# Editing an antibody against a peptidoglycan binding-like domain

The antibody in this study covers a mixed surface on a peptidoglycan binding-like domain-containing protein from Hyphomicrobiaceae. The site takes in an acidic stretch and an exposed proline near the N-terminus, a pair of neighboring tyrosines, and the C-terminal helix with the leucine that ends the chain.

Target sequence: MPCRPGSGPVEVCDGPPIRSNLRRGDNNDQVKTLQCTLKTYYGADLEVDGDFGRGTQAAVRAFQKKNGLSADGVVGNKTLEALL

Starting heavy-chain and light-chain variable domains: VH: QVQLQQSDAELVKPGASVKISCKASGYTYNAFIIHWVKQKPEQGLEWIGYIVSLNDRTKYNEKFKGKATLTADKSSSTAYMQLNSLTSEDSAVYFCKMKLLRYWGQGTTLTVSS VL: DIVMTQSQKFMSTSLGNRVSVTCKASQNIDGYLAWFQQKPGQSPKTLIYSASNRISGVPDRFTGSGSGTDFTLTINNVQSEDLAEYFCQQYLSKPLTFGGGTKLEIK

Computed backbone of the complex, before any changes:
């Protein structure tokens, strides 16, 4: 049975802080933090599974539109600044 | 635009309790996360903990367990911090903040004086 | 707990000069570091996140650098409005911890 990484509270919004360049296809604990943030603050209907799939991409685009950013579905520096 | 308004300064005696409020406005989300930070006049900043209004989940700095109790009232968009068994070491300015790094309240000065 | 140390409590400089405020972490925090400015009588204001990324609206004379354990906030062309205390904060893990602050005086 695989264990989750021991980098702190990785299974909740307290996981590793989001860094830029998260996008569709990424699978890691920073994506869990992103998903939890979008769910908690922005009401996104997401699983917090660490898999940046179609649903997560759509939620990022929605967040970007609401914040007046280019809605490319990629968490770049401007998107990260708006999240933090 | 997000704004955080904290309750007024408090002057209290040792052994008392105090409840500091932090009212959020200008946000458009169905929940908020409020962090609390203590600033002593000569010693900088200490993180106390946070509360998630959606589910009342809290996380505390171990130093403040038993000292601070965090609550939230989603219907009034207000977070609260209660400080118990006050001593002169609790005299500080207390800030609430929304999000990890942004949106600070104006601070609430607590003076514990015999 | 990750201890953040700002070894200089006070710094003094002249208008137009360059000043560097340092911050050291007791263990590797990668780049999960923020810098805050607190002017007298005011709430803190975030200047830098991710060690080097400026918050929108922060003048480009504020630059952050470093990774791992050693971090620097550099203020180029110091202006009178830069009179403030500057704090670093790590946000890799809880408890979130802050440096002790560096008060910048302009003289």
């Amino acid at each position: 049975m695989p264990c989750r990484p021991g980098s702190g509270p990785v299974e909740v919004c307290d996981g590793p802080p989001i860094r830029s360049n998260l996008r569709r296809g990424d699978n890691n604990d920073q994506v869990k933090t992103l998903q939890c943030t979008l769910k908690t603050y922005y009401g996104a209907d997401l699983e917090v599974d660490g898999d940046f799939g179609r649903g997560t991409q759509a939620a990022v685009r929605a967040f970007q539109k609401k914040n007046g950013l280019s809605a490319d579905g990629v968490v770049g520096n401007k998107t990260l600044e708006a999240l933090l | 635009q997000v704004q955080l308004q904290q309750s007024d300064a408090e002057l209290v005696k040792p052994g008392a309790s105090v409840k500091i409020s932090c009212k959020a406005s200008g946000y458009t989300y169905n929940a908020f996360i409020i962090h609390w930070v203590k600033q002593k006049p000569e010693q900088g900043l200490e993180w106390i903990g946070y509360i998630v209004s959606l589910n009342d989940r809290t996380k505390y700095n171990e130093k403040f367990k038993g000292k601070a109790t965090l609550t939230a009232d989603k219907s009034s968009s207000t977070a609260y911090m209660q400080l118990n068994s006050l001593t002169s070491e609790d005299s500080a300015v207390y800030f609430c903040k929304m999000k990890l790094l942004r949106y600070w309240g104006q601070g609430t000065t607590l003076t514990v004086s015999s | 707990d990750i201890v953040m140390t700002q070894s200089q409590k006070f710094m003094s400089t002249s208008l137009g000069n360059r000043v560097s405020v340092t911050c050291k972490a007791s263990q590797n925090i990668d780049g999960y570091l923020a810098w805050f400015q607190q002017k007298p009588g005011q709430s803190p204001k975030t200047l830098i996140y991710s060690a080097s990324n400026r918050i929108s609206g922060v003048p480009d004379r504020f630059t952050g650098s470093g990774s791992g354990t050693d971090f620097t906030l550099t203020i180029n062309n110091v202006q009178s409005e830069d009179l403030a205390e500057y704090f670093c904060q790590q946000y890799l893990s809880k408890p979130l911890t802050f440096g002790g602050g560096t008060k910048l005086e302009i003289k």

All structures and outcomes here come from computation, not from an assay. Numbering is sequential along each chain, and antibody residues carry a heavy-chain or light-chain label. Each step is compared with the incumbent, the best design up to that point.

## Step 1: heavy-chain Asn30Gln

Heavy-chain Asn30, in CDR-H1, grazes the target's Thr40, Tyr41 and Gly43. Lengthening it to glutamine leaves computed binding about level, so the incumbent stays. The new amide rests against Gly43, while heavy-chain Arg57 loses touch with the target's Val12, perhaps an even trade.

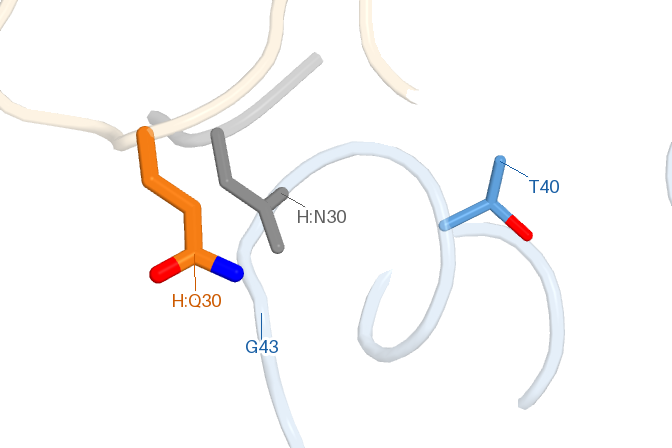
Heavy-chain Asn30Gln beside target Thr40 and Gly43, with the old side chain gray, the new one orange and target residues blue. The close-ups each come from a single predicted structure, whose polar contacts are dashed; the discussion ignores those that don't recur across predictions.

## Step 2: heavy-chain Leu100Tyr and light-chain Tyr91Met

Heavy-chain Leu100, in CDR-H3, only brushes the target's Leu84, while light-chain Tyr91, in CDR-L3, lies against Pro17. The pair is predicted to destabilize the complex severely and is dropped. No reliable pose emerges, so crowding by the new ring cannot be told apart from loss of the old one.

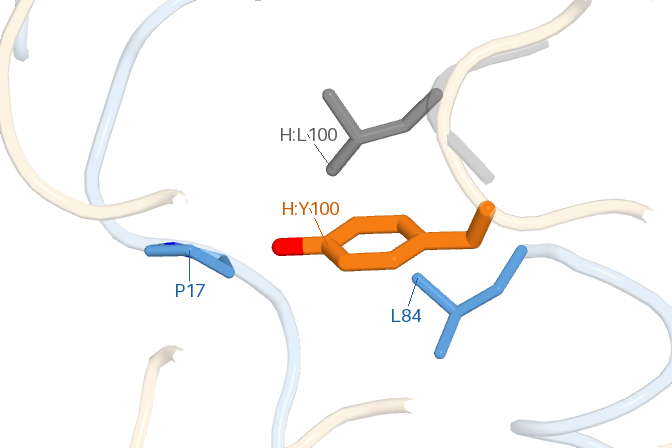
Heavy-chain Leu100Tyr, overlaid on the incumbent's pose, with target Pro17 and Leu84.

## Step 3: heavy-chain Tyr29Val and light-chain Tyr91His

Both edits shrink a tyrosine: heavy-chain Tyr29 leans on the target's Tyr42, and light-chain Tyr91 on Pro17. The modelled interaction gets weaker, and the incumbent remains. The variant's placement is uncertain, and lost packing at either site could be responsible.

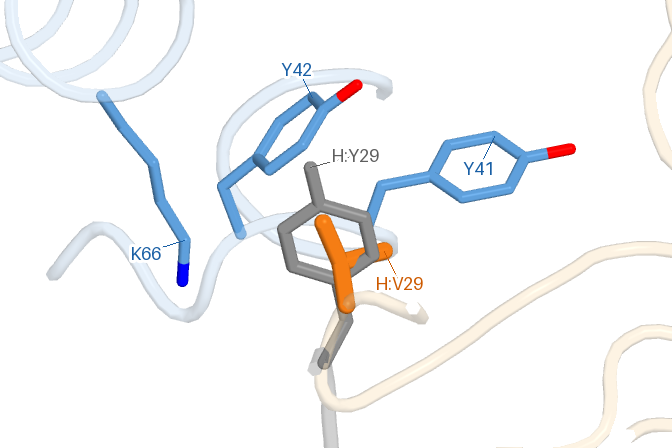
Heavy-chain Tyr29Val, overlaid on the incumbent's pose, with target Tyr41, Tyr42 and Lys66.

## Step 4: light-chain Ser50Ala

This edit removes a CDR-L2 hydroxyl from a residue that scarcely reaches the target's Leu80. Computed binding holds steady, and the edit is not kept. Alanine finds no lasting contact. Heavy-chain Arg102 gains a salt bridge to the target's Glu81, and light-chain Asn53 a hydrogen bond to Asn77, without evident benefit.

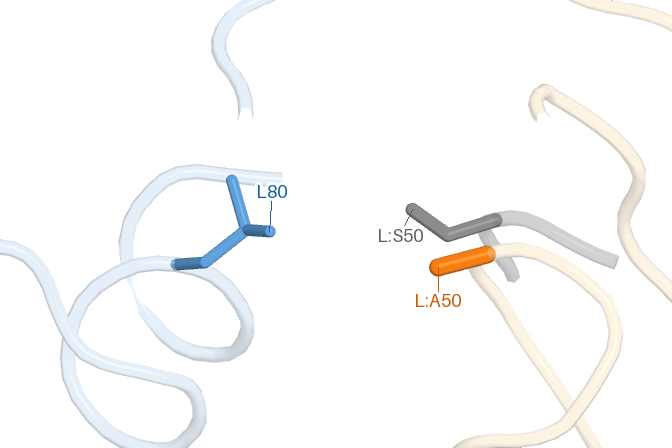
Light-chain Ser50Ala near target Leu80.

## Step 5: light-chain Leu92Val

Light-chain Leu92 sits at the fringe of the target's Pro17. With valine there, the design is equivalent by the score and the incumbent stands. The shorter side chain skims the proline just as lightly, suggesting that little depends on its length.

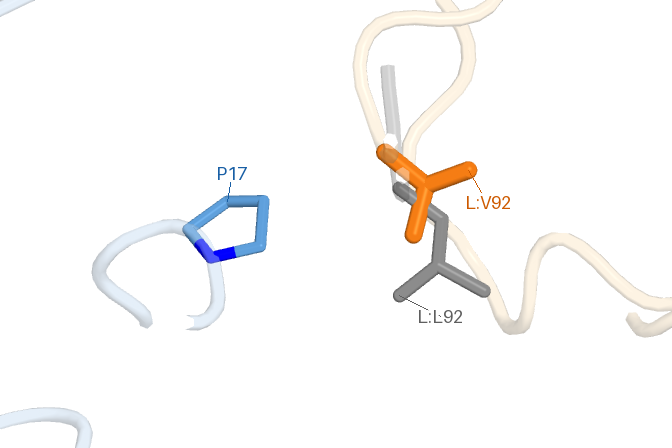
Light-chain Leu92Val beside target Pro17.

## Step 6: heavy-chain Leu101Phe and light-chain Asn53Thr

Heavy-chain Leu101 holds the target's Leu84 through side-chain packing and a hydrogen bond between backbones; light-chain Asn53 just reaches Asn77. The variant is predicted to bind more weakly and is set aside. It has no dependable pose. Phenylalanine may fit poorly against the target's terminus, but threonine could also be at fault.

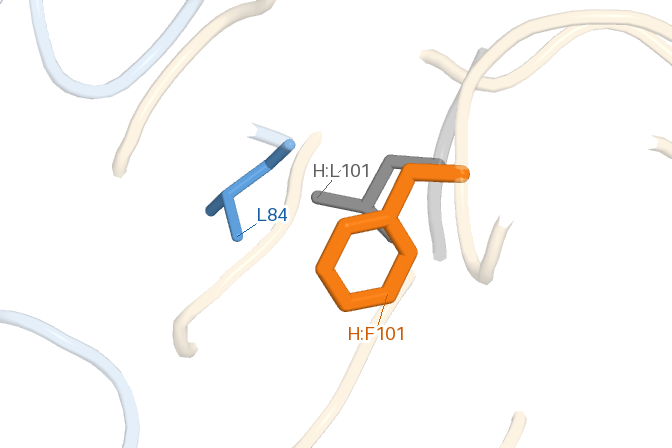
Heavy-chain Leu101Phe next to target Leu84.

## Step 7: heavy-chain Ile33Arg

Heavy-chain Ile33, in CDR-H1, makes a nonpolar contact with the target's Tyr41. Arginine is predicted to stabilize the complex, and this design becomes the incumbent. It keeps that packing while adding a salt bridge to Asp14 and hydrogen bonds to Tyr41 and the Val12 backbone. Its long stem and charged tip probably let it serve both the ring and the acid.

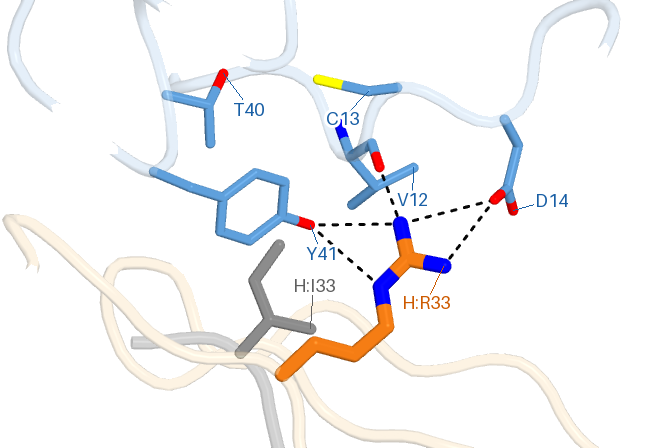
Heavy-chain Ile33Arg among target Val12, Asp14 and Tyr41.

## Step 8: light-chain Tyr91Arg

Here the ring lying against the target's Pro17 gives way to a positive charge. Computed binding goes down sharply, so tyrosine is retained. Without a trustworthy pose the reason is tentative, but proline's ring favors a flat aromatic partner and offers no compensation for burying a charge.

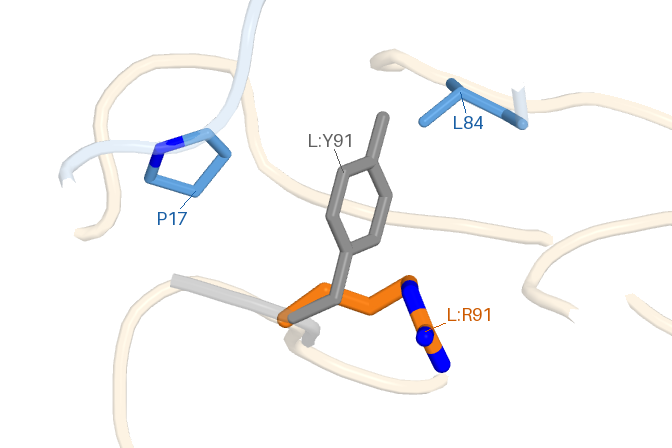
Light-chain Tyr91Arg, overlaid on the incumbent's pose, with target Pro17 and Leu84.

## Step 9: light-chain Gly31Ala

Light-chain Gly31, in CDR-L1, has no persistent contact with the target. Adding a methyl group makes no real difference to predicted binding, and the incumbent is unchanged. Alanine likewise stays out of contact, which probably explains the indifference.

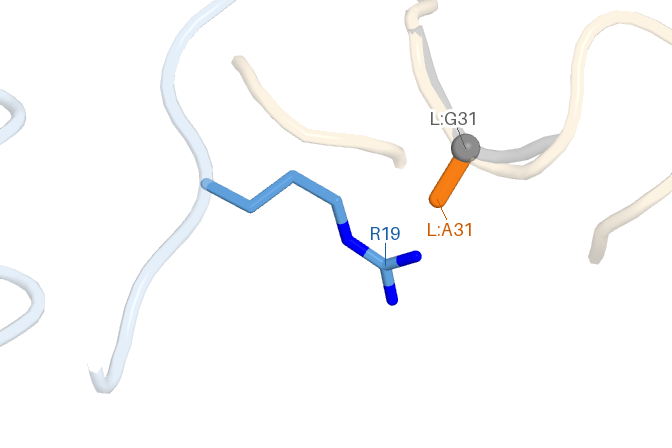
Light-chain Gly31Ala near target Arg19.

## Step 10: heavy-chain Arg57Glu

This edit reverses the charge of a CDR-H2 residue resting on the target's Val12. The result is inferior by the score and is discarded. Glutamate keeps the packing and even hydrogen-bonds to the Val12 backbone. The likely cost is electrostatic, since this stretch already carries the acids Glu11 and Asp14.

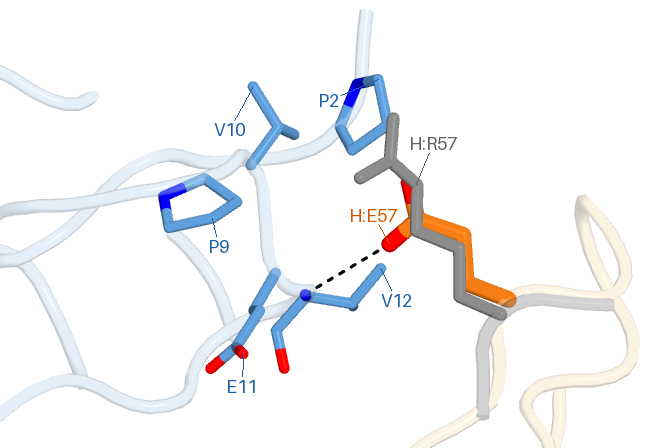
Heavy-chain Arg57Glu alongside target Val10, Glu11 and Val12.

## Step 11: heavy-chain Ala31Ser

Heavy-chain Ala31 sets its methyl group against the target's Tyr41. With serine, the modelled interaction gets stronger, giving a new incumbent. Serine hydrogen-bonds to the target's Thr40 backbone. Nearby, heavy-chain Asn30 gives up its contacts, while heavy-chain Tyr29 gains packing with Phe63 and Lys66 and a hydrogen bond to Asn67. The new bond may seat the whole loop more favorably.

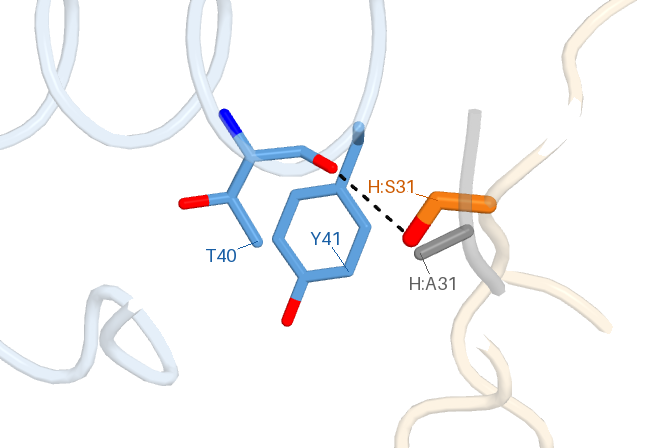
Heavy-chain Ala31Ser with target Thr40 and Tyr41.

## Step 12: heavy-chain Tyr29Phe and light-chain Leu92Tyr

Heavy-chain Tyr29 now lies among the target's Tyr42, Phe63 and Lys66 and bonds to Asn67; light-chain Leu92 contacts Pro17. Together the edits are predicted to destabilize the complex greatly, and neither is adopted. No convincing pose remains to show whether the missing hydroxyl, the added bulk or both are to blame.

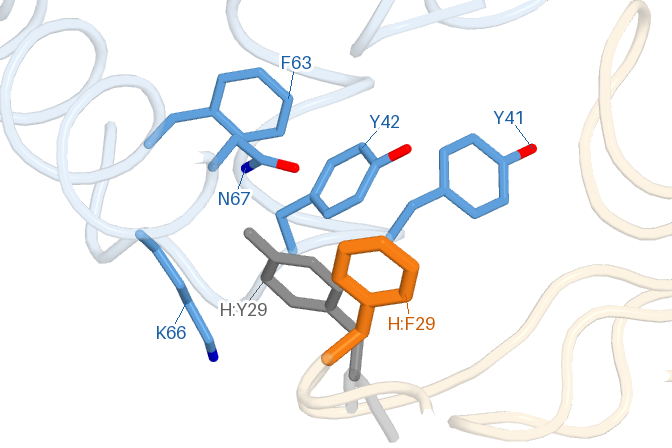
Heavy-chain Tyr29Phe with target Tyr42, Phe63, Lys66 and Asn67.

## Step 13: heavy-chain Arg33Phe

Heavy-chain Arg33 links the target's Val12, Asp14 and Tyr41. When phenylalanine takes its place, computed binding goes down, so arginine stays. The ring keeps only the Tyr41 packing, and heavy-chain Ser31 loses its bond to Thr40. As with the original isoleucine, a nonpolar side chain appears to meet only part of this site's needs.

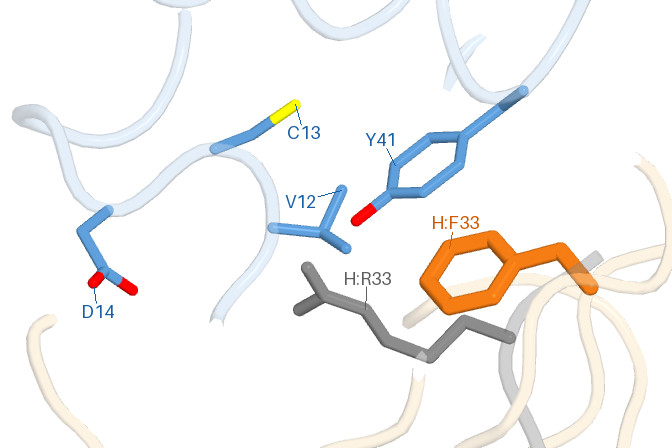
Heavy-chain Arg33Phe among target Val12, Asp14 and Tyr41.

## Step 14: heavy-chain Tyr29Ser

This edit swaps the tyrosine spanning the target's Tyr42, Phe63, Lys66 and Asn67 for a much shorter hydroxyl-bearing residue. The design is predicted to bind more weakly and is rejected. Serine touches only Tyr41 and Tyr42. Heavy-chain Thr28 picks up Lys66 and Asn67, but apparently cannot replace the ring's broad packing.

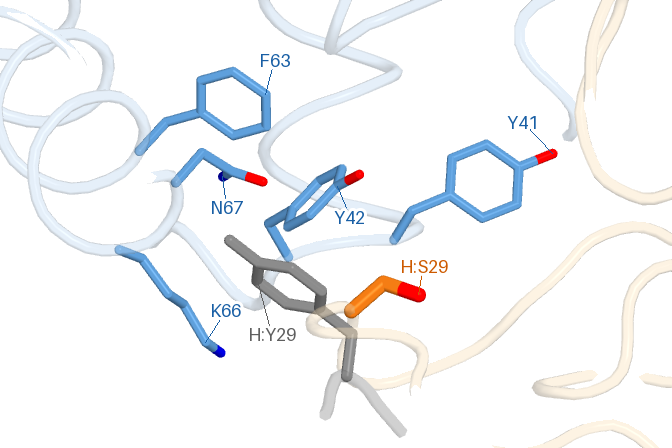
Heavy-chain Tyr29Ser with target Tyr41, Tyr42, Phe63, Lys66 and Asn67.

## Step 15: heavy-chain Asp56Gly and light-chain Tyr32Phe

Heavy-chain Asp56 has no stable target contact. Light-chain Tyr32 covers the target's Pro17 and hydrogen-bonds to its backbone and to Gln30. The combination is superior by the score and takes over as incumbent. Glycine makes no contact, and phenylalanine gives up both bonds but lies against Pro17 and Arg19. Removing an acid from the loop facing the acidic stretch may help, as may the ring's fit; neither edit can be credited alone.

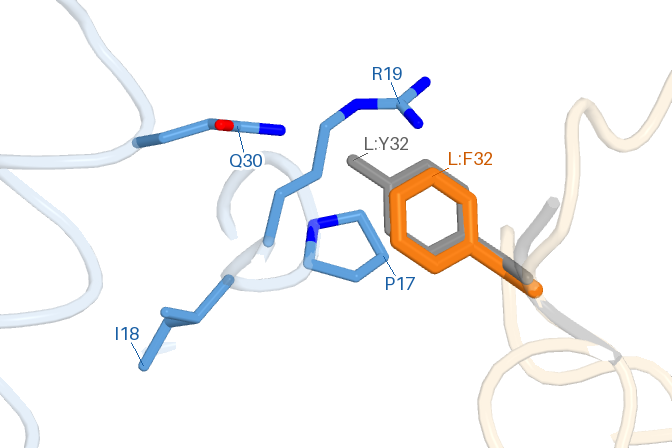
Light-chain Tyr32Phe with target Pro17, Arg19 and Gln30.

## Step 16: heavy-chain Arg57Tyr

Heavy-chain Arg57, still against the target's Val12, is exchanged for a neutral aromatic residue. Computed binding goes up, and the edit is carried forward. Tyrosine settles on Val10 and Glu11, and heavy-chain Val52 also reaches Val10, though heavy-chain Arg33 loses its Val12 bond. Taken with the glutamate result, this suggests a position that values packing over positive charge but dislikes an acid.

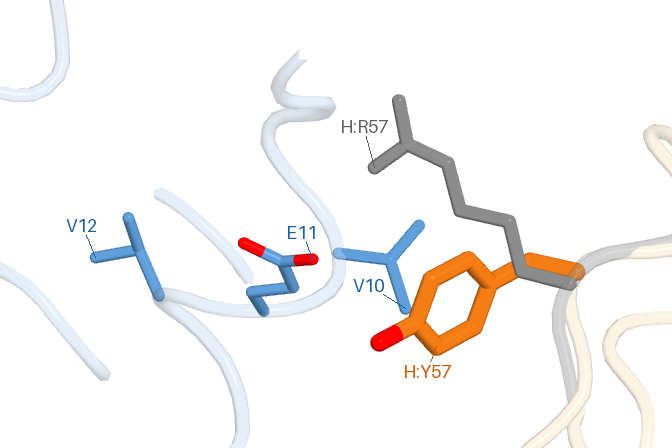
Heavy-chain Arg57Tyr alongside target Val10, Glu11 and Val12.

## Step 17: light-chain Tyr49Trp

Light-chain Tyr49, a framework residue, lies on the target's Leu80 and Glu81 and hydrogen-bonds to the Asn77 backbone. Tryptophan leaves the modelled interaction much as it was, and tyrosine stays. The larger ring extends its packing to Asn77 and Leu84, but that bond disappears, along with those from light-chain Asn53 to Asn77 and light-chain Ser56 to Lys78. The gains and losses plausibly cancel.

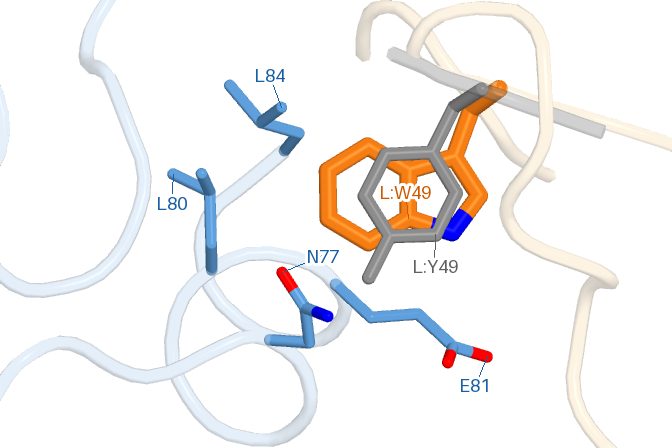
Light-chain Tyr49Trp with target Asn77, Leu80, Glu81 and Leu84.

## Step 18: heavy-chain Ser31Asn

Heavy-chain Ser31 hydrogen-bonds to the target's Thr40 backbone. Asparagine is predicted to bind about as tightly and does not displace the incumbent. It makes the same bond, so a compact donor seems to matter more than which one is used.

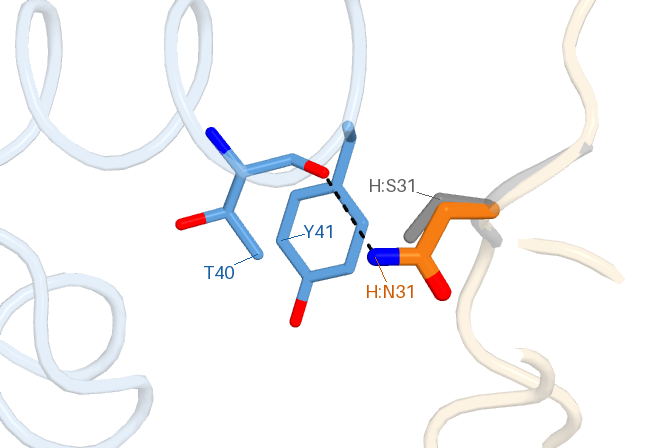
Heavy-chain Ser31Asn with target Thr40 and Tyr41.

## The resulting design

The best design overall comes from step 16. It carries heavy-chain Ala31Ser, Ile33Arg, Asp56Gly and Arg57Tyr with light-chain Tyr32Phe, and is predicted to bind far more tightly than the start, with a confidently modelled interface.

Final sequences: VH: QVQLQQSDAELVKPGASVKISCKASGYTYNSFRIHWVKQKPEQGLEWIGYIVSLNGYTKYNEKFKGKATLTADKSSSTAYMQLNSLTSEDSAVYFCKMKLLRYWGQGTTLTVSS VL: DIVMTQSQKFMSTSLGNRVSVTCKASQNIDGFLAWFQQKPGQSPKTLIYSASNRISGVPDRFTGSGSGTDFTLTINNVQSEDLAEYFCQQYLSKPLTFGGGTKLEIK

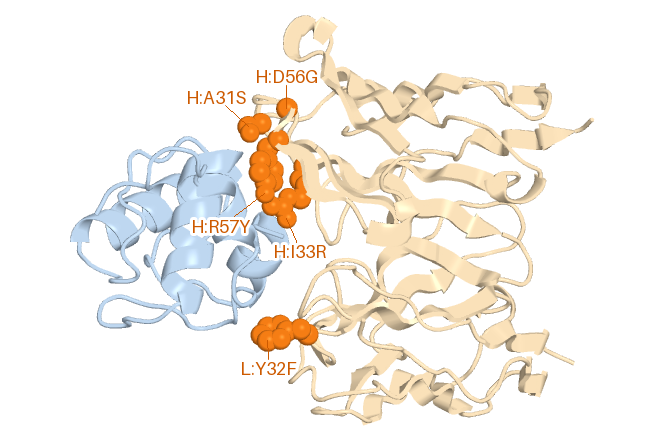
The whole final complex, with the target pale blue, the antibody pale orange and the side chains that differ from the start as orange spheres.

## What this target wants from a binder

Along the target's acidic stretch and tyrosine pair, the predictions favor arginine at heavy-chain 33 to join Asp14 and Tyr41, and an aromatic ring at heavy-chain 57 over Val10 and Glu11. Heavy-chain Tyr50 and light-chain Lys94 also engage Asp14. Heavy-chain 31 suits a small donor for the Thr40 backbone, and heavy-chain 29 a tyrosine reaching Tyr42, Lys66 and Asn67.

The target's Pro17 is modelled between aromatic rings at light-chain 32 and 91. At its C-terminal end, heavy-chain Lys99, Leu100 and Leu101 hold Leu84 through packing and backbone bonds, heavy-chain Arg102 pairs with Glu81, and light-chain Tyr49, Asn53 and Ser56 line the helix.

The predictions argue against an acid at heavy-chain 57, a purely nonpolar residue at heavy-chain 33, a small one at heavy-chain 29, and arginine at light-chain 91. Bulkier CDR-H3 residues deserve caution, though they appear only in paired edits. Conservative changes at the rim, at heavy-chain 30 or light-chain 31, 50 and 92, are expected to do little.